Student: The target is a DUF6894 domain-containing protein from Rhizobium, possibly just one domain of it, and the binder is a nanobody.

Target: MATYYFQLVDHDGVQPTEMSYEFDTTEAAIEEGRTALAEMAADGLPLGDYHMLSVEVFDHERKPVREIRLILEEIDKTVPTHPSPLSEG

Starting nanobody: QVQLQESGGGLVQAGGSLRLSCAASERTSDIKYIGWFRQGPGKEREFAAAIRWDTGAMYYADSVKGRFTISRDNDKNTVYLQMNSLKPDDTAVYYCAAGDETKLLQEYLEDFYEYWGQGTQVTVSS

A model of the two together, with the target as the first chain:
């Protein structure tokens, strides 16, 4: 068991890192962060000016060990994304 | 409708221990986690600890980690908060609360707790 801290970023802003969680390994803590990020996305996709949801994982010394970001891109296919046939590309 | 009843608050000397209990009503099938929040004099209510109902996973505010232990008696729908090495700063009204939706890494947010007890006073003297 080791202590980890998490910082979540969602549509409401940056959440505090004052909560400690215990996991057997760093990878277990990261897996929890991945699953939490998926839950956050189910609650609301990152649309508009705030295009990102994230979970950052910190070790017991509050040093960052992983940042997990979810970014939604919507690509408008009614606007050309490639050069026309008359251009090099 | 879940009803929560806290007990075990009181006056204790610094360095002492106290155990809080939270009894949940018979309608607990939808509960996902139970937590403790506290509100000290002149402060906003803050998270202290929570336990996941199905897995027994435990979460602590950094300010209480190592001193407080949350536990559950599965047979009695009761959650305990064992508070050791108490400090005057731990003086607060302690609230038991329950959430009915899984919110990983967000169990510290009051907004995700649907049901609340009335609170029990803990006073730690110097």
């Amino acid at each position: 068991m080791a202590t980890y801290y998490f910082q979540l970023v969602d549509h409401d802003g940056v959440q505090p890192t004052e909560m400690s969680y215990e996991f057997d390994t760093t990878e277990a803590a990261i897996e929890e962060g991945r699953t939490a990020l998926a839950e956050m996305a189910a609650d609301g996709l990152p649309l508009g000016d705030y295009h990102m949801l994230s979970v950052e994982v910190f070790d017991h010394e509050r040093k960052p060990v992983r940042e997990i970001r979810l970014i939604l891109e919507e690509i408008d296919k009614t606007v050309p994304t490639h050069p026309s046939p008359l251009s090099e590309g | 409708q879940v009803q929560l009843q806290e007990s075990g608050g009181g006056l204790v000397q610094a360095g002492g221990s106290l155990r809080l209990s939270c009894a949940a009503s018979e309608r607990t099938s939808d509960i996902k986690y139970i937590g403790w929040f506290r509100q000290g004099p002149g402060k906003e209510r803050e998270f202290a600890a929570a336990i996941r109902w199905d897995t027994g996973a435990m979460y602590y505010a950094d300010s209480v980690k190592g001193r407080f232990t949350i536990s559950r008696d599965n047979d009695k729908n009761t959650v305990y908060l064992q508070m050791n090495s108490l400090k005057p700063d731990d003086t607060a009204v302690y609230y038991c609360a329950a959430g009915d939706e899984t919110k990983l890494l967000q169990e510290y947010l009051e907004d995700f707790y649907e049901y609340w007890g009335q609170g029990t006073q803990v006073t730690v003297s110097s």

Numbering runs sequentially along each chain. How does the starting design sit?

Tutor: It has no reliably predicted position on the target. All structures here are computed, as is every verdict on whether binding strengthens, weakens or holds steady; nothing is measured.

Student: What does L105→Y do, in the binder's CDR3?

Tutor: With the pose unsettled, L105 has no known partners. The substitution is a predicted loss. The pose stays uncertain, so no contact explains it.

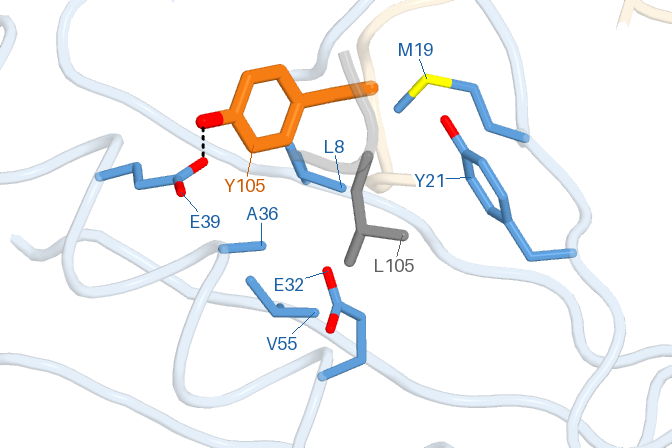
L105→Y near target L8, Y21, E32 and A36, with the old side chain gray, the new one orange and target residues blue. Only one of the repeated predictions is pictured each time, with dashes for its possible hydrogen bonds; the text counts only contacts that most of the models share.

Student: And Y108→N, in the same loop?

Tutor: Y108 has no established contacts either. Predicted affinity falls with the small amide, and there is still no dependable pose to show why.

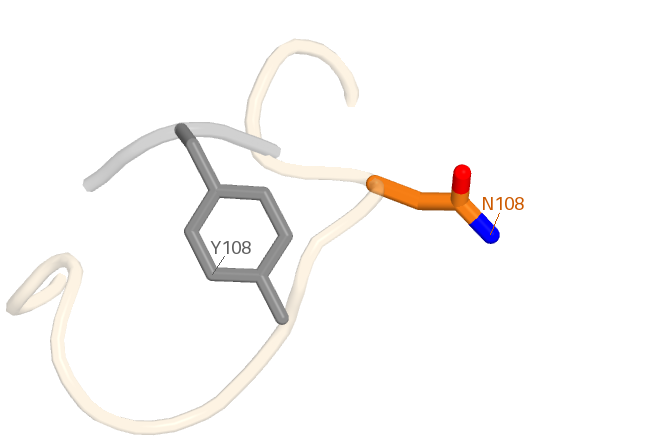
Y108→N, with the old binder laid onto the new pose and no target residue close enough to draw.

Student: What about L105→I?

Tutor: This takes the same unplaced leucine and moves its branch nearer the backbone. It underperforms in silico, again without a settled pose. Greasiness alone does not seem sufficient here.

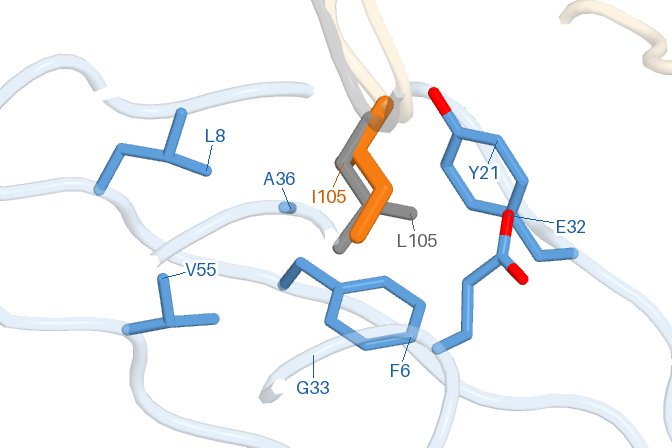
L105→I near target F6, L8, Y21 and A36.

Student: E107→V removes a charge from CDR3. How does it fare?

Tutor: The partners of E107 are unknown at this stage. Valine is predicted to impair binding, and the uncertain placement leaves the cause open.

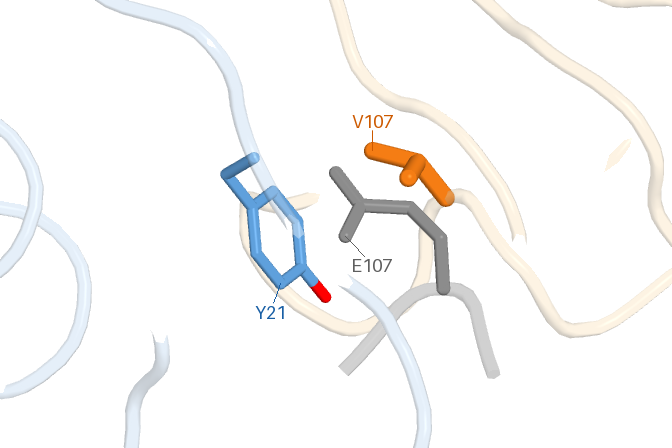
E107→V near target Y21.

Student: What happens with Y108→Q?

Tutor: Against the starting design, where the tyrosine's contacts are undefined, predicted affinity is about level. A pose does emerge, with Q108 resting on target M19. Glutamine may reach a surface that the shorter asparagine cannot, but the lead is unchanged.

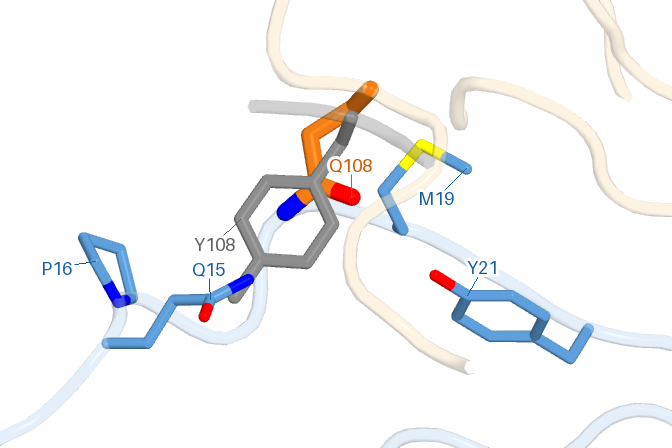
Y108→Q near target Q15, P16, M19 and Y21.

Student: And E107→G?

Tutor: Removing this unplaced side chain altogether is neutral in silico, and the pose remains unresolved. The glutamate appears dispensable, though losing it brings no benefit by itself.

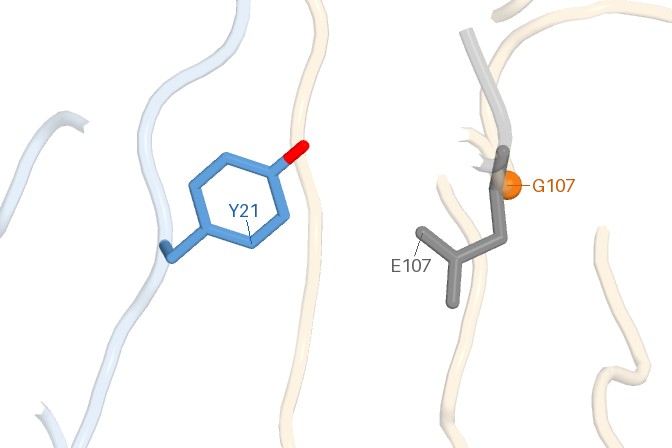
E107→G near target Y21.

Student: Over in CDR2, what does Y59→F do?

Tutor: Y59, also without known partners, loses only its hydroxyl. Predicted affinity rises, and this candidate becomes the current lead. The nanobody now has a credible pose, with F59 against Y21 on a target strand. That spot probably prefers a wholly nonpolar group.

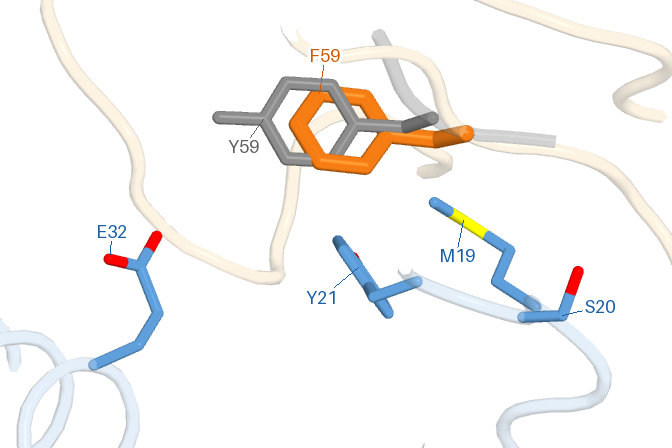
Y59→F near target M19, S20, Y21 and E32.

Student: With F59 carried forward, what about K103→Y in CDR3?

Tutor: K103 forms a salt bridge with D43 on a target helix. The candidate is a predicted loss, and its pose becomes uncertain. Tyrosine cannot supply the positive charge, which likely helps hold the loop in place.

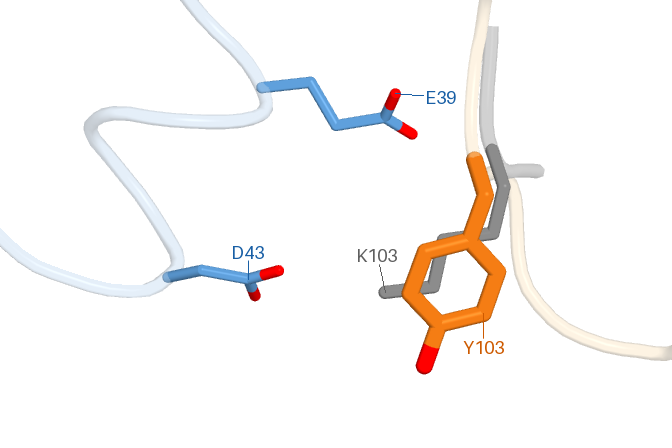
K103→Y near target E39 and D43.

Student: T55→K adds a positive charge to CDR2. What follows?

Tutor: T55 makes no lasting contact with the target. With lysine, predicted affinity is lower and the pose is no longer reliable. The contacts offer no explanation.

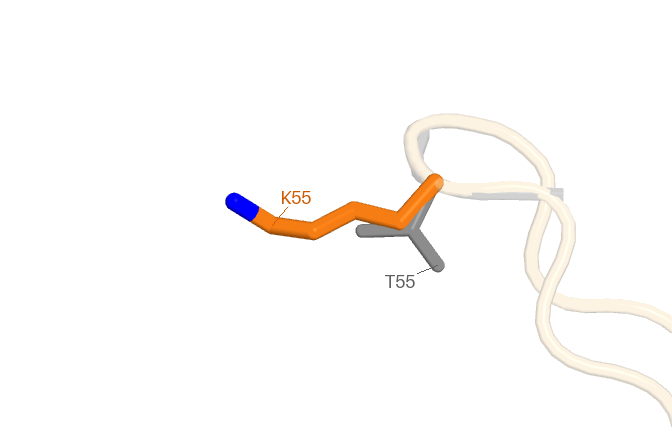
T55→K, with the variant laid onto the earlier design's pose and no target residue close enough to draw.

Student: How about F59→V?

Tutor: F59 lies against target Y21. Valine outperforms it in silico and is kept in the current lead. V59 touches both M19 and Y21, and binder E107 gains a hydrogen bond to Y21. A compact nonpolar side chain that favors strand geometry plausibly fits here better than either ring.

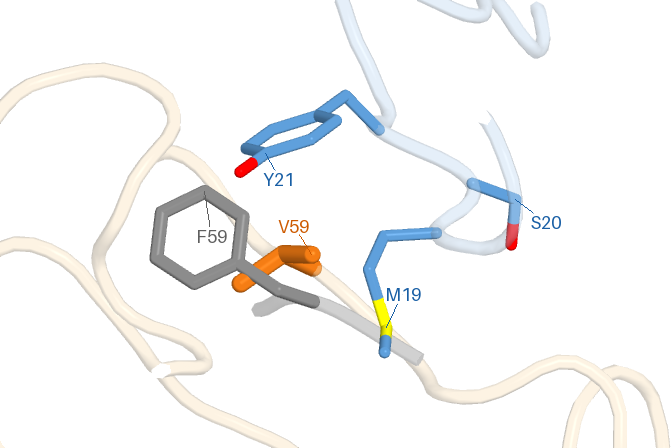
F59→V near target M19, S20 and Y21.

Student: On that lead, what does Y108→L do?

Tutor: Y108 now hydrogen-bonds to target Q15 and leans on M19. Leucine brings a large predicted loss, with no trustworthy pose. The position may need both reach and a polar tip: tyrosine and glutamine have both, while leucine and asparagine fall short. The amides were assessed on the starting design, so the comparison is loose.

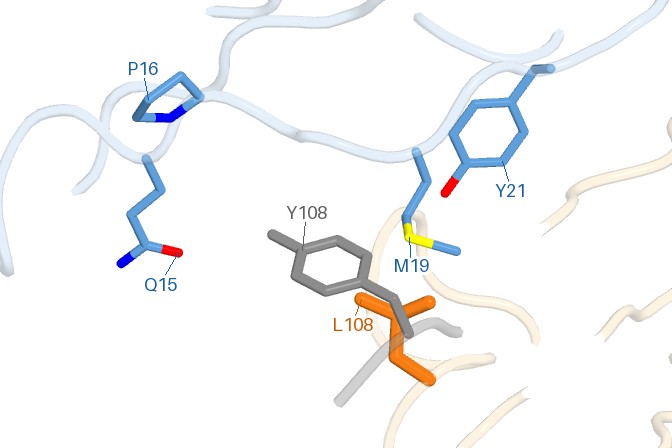
Y108→L near target Q15, P16, M19 and Y21.

Student: And M58→K in CDR2?

Tutor: M58 pairs backbone to backbone with target E22 and also rests against that residue. Predicted affinity hardly moves, so the lead stays. K58 keeps the backbone hydrogen bond but loses the packing, and forms no salt bridge. The main chain seems to be what counts.

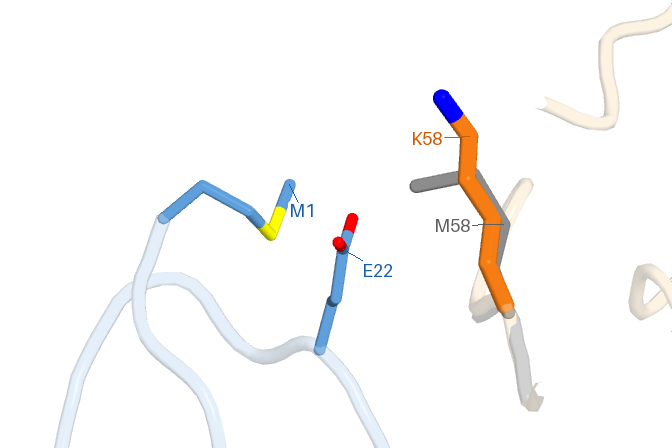
M58→K near target M1 and E22.

Student: What about R52→N, also in CDR2?

Tutor: R52 makes a salt bridge with target E32. The substitution leaves predicted binding about the same and is not carried forward. N52 has no stable partner, but binder K32 now pairs with target E39, binder M58 touches target M1, and binder E107 packs against target Y21. These may offset the missing bridge.

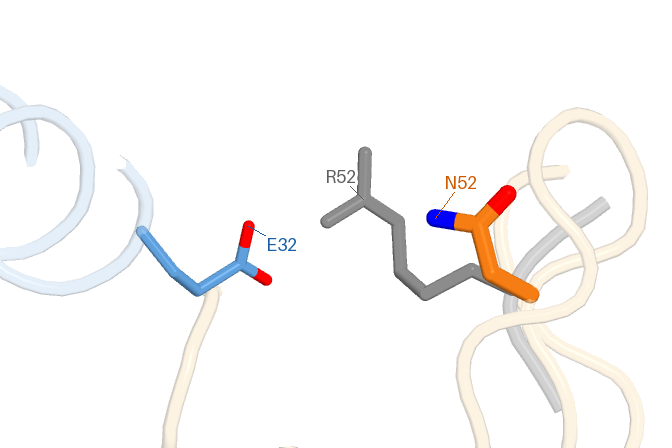
R52→N near target E32.

Student: Back in CDR3, how does L104→H fare?

Tutor: L104 lies across the target's helical residues E32, T35, A36 and E39, and its backbone hydrogen-bonds to E39. Histidine performs comparably in silico, so leucine stays. H104 keeps those contacts and adds a hydrogen bond to E39, while binder E107 loses its bond to target Y21. The two effects may cancel.

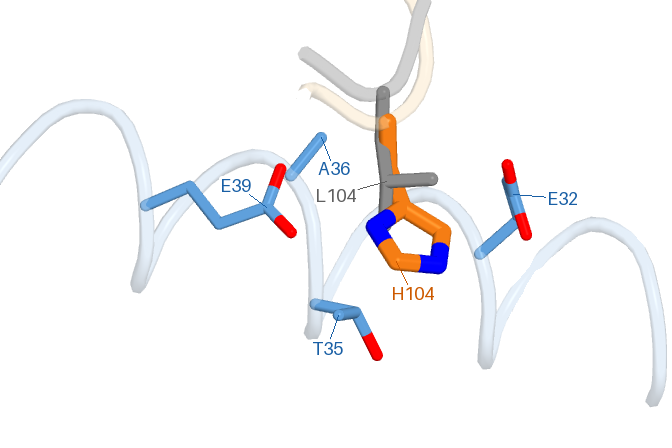
L104→H near target E32, T35, A36 and E39.

Student: What does E107→P do?

Tutor: E107 hydrogen-bonds to target Y21 but sits near the like-charged target E32. Proline is predicted to improve binding and joins V59 in the current lead. P107 packs against Y21. Binder K32 gains a salt bridge to target E39, and binder A57 and M58 reach target F23 and M1, respectively. Binder K65 stops packing against target T3, as does L104 against E32.

Relief of repulsion may help, but valine and glycine also remove the charge and bring no predicted gain on the starting design. Proline perhaps also stiffens the loop in a useful shape.

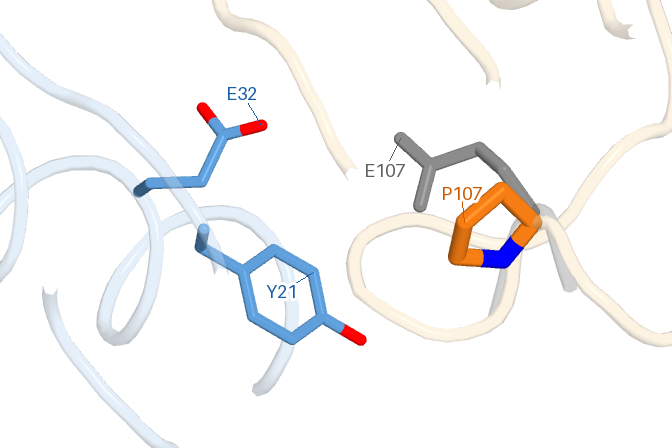
E107→P near target Y21 and E32.

Student: And T102→A, in the same loop?

Tutor: T102 only grazes target E39. Predicted affinity falls, and A102 has no persistent target contact. So faint a touch hardly explains the result; threonine may help support the loop.

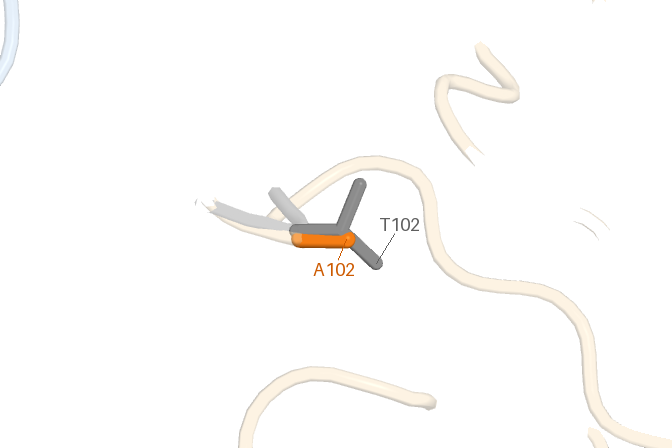
T102→A, with no target residue close enough to draw.

Student: What about L105→S?

Tutor: In the current lead, L105 nestles among target F6, L8, Y21, E32 and A36, between strands and helix, and its backbone hydrogen-bonds to Y21. Predicted affinity is far lower with serine, and no dependable pose remains. Serine is probably too small and polar to fill this largely hydrophobic pocket. The earlier predicted losses with tyrosine and isoleucine suggest that leucine's shape matters too.

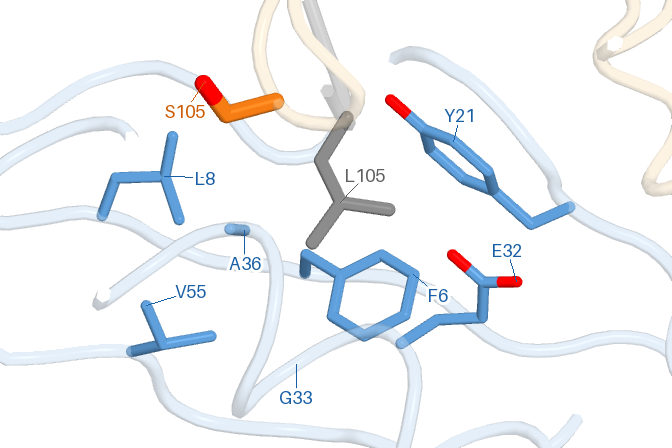
L105→S near target F6, L8, Y21, E32 and A36.

Student: Which design comes out best overall?

Tutor: The one carrying Y59→V + E107→P. It greatly outperforms the start in silico, though its modelled interface is only moderately certain.

Final nanobody: QVQLQESGGGLVQAGGSLRLSCAASERTSDIKYIGWFRQGPGKEREFAAAIRWDTGAMVYADSVKGRFTISRDNDKNTVYLQMNSLKPDDTAVYYCAAGDETKLLQPYLEDFYEYWGQGTQVTVSS

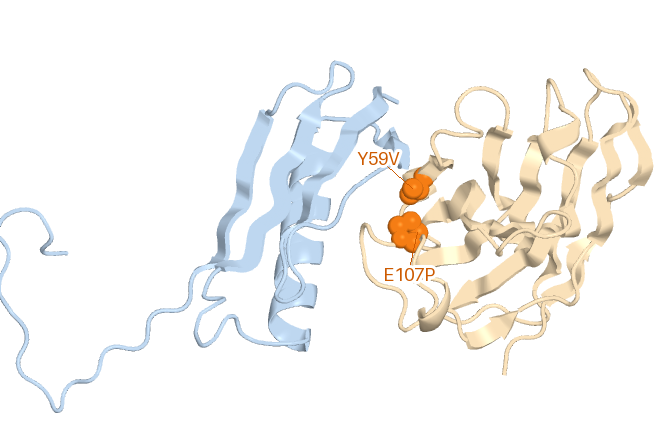
The whole final complex, with the target pale blue, the binder pale orange and the side chains that differ from the start as orange spheres.

Student: So what does this target want from a binder?

Tutor: The predictions favor two gripping regions. In one, CDR2 and the adjoining framework run along a target strand and its neighboring loop: binder M58, Y60 and D62 make backbone hydrogen bonds to target E22, S20 and E18, respectively. Position 59 does best with a compact nonpolar side chain against target Y21.

In the other, CDR3 places leucine 105 in the pocket between strands and helix. Around it, the predictions favor a positive charge at 103 facing target D43, proline at 107 against Y21, and a long, polar-tipped residue such as tyrosine at 108 over M19. Binder positions 52, 58 and 104 each tolerate the alternative tried.

The predictions argue against resizing or reshaping L105, giving up the charge at 103, putting leucine or asparagine at 108, trimming T102 or placing lysine at 55. An extra hydrogen bond or a positive charge near an acid is no guarantee of a predicted gain.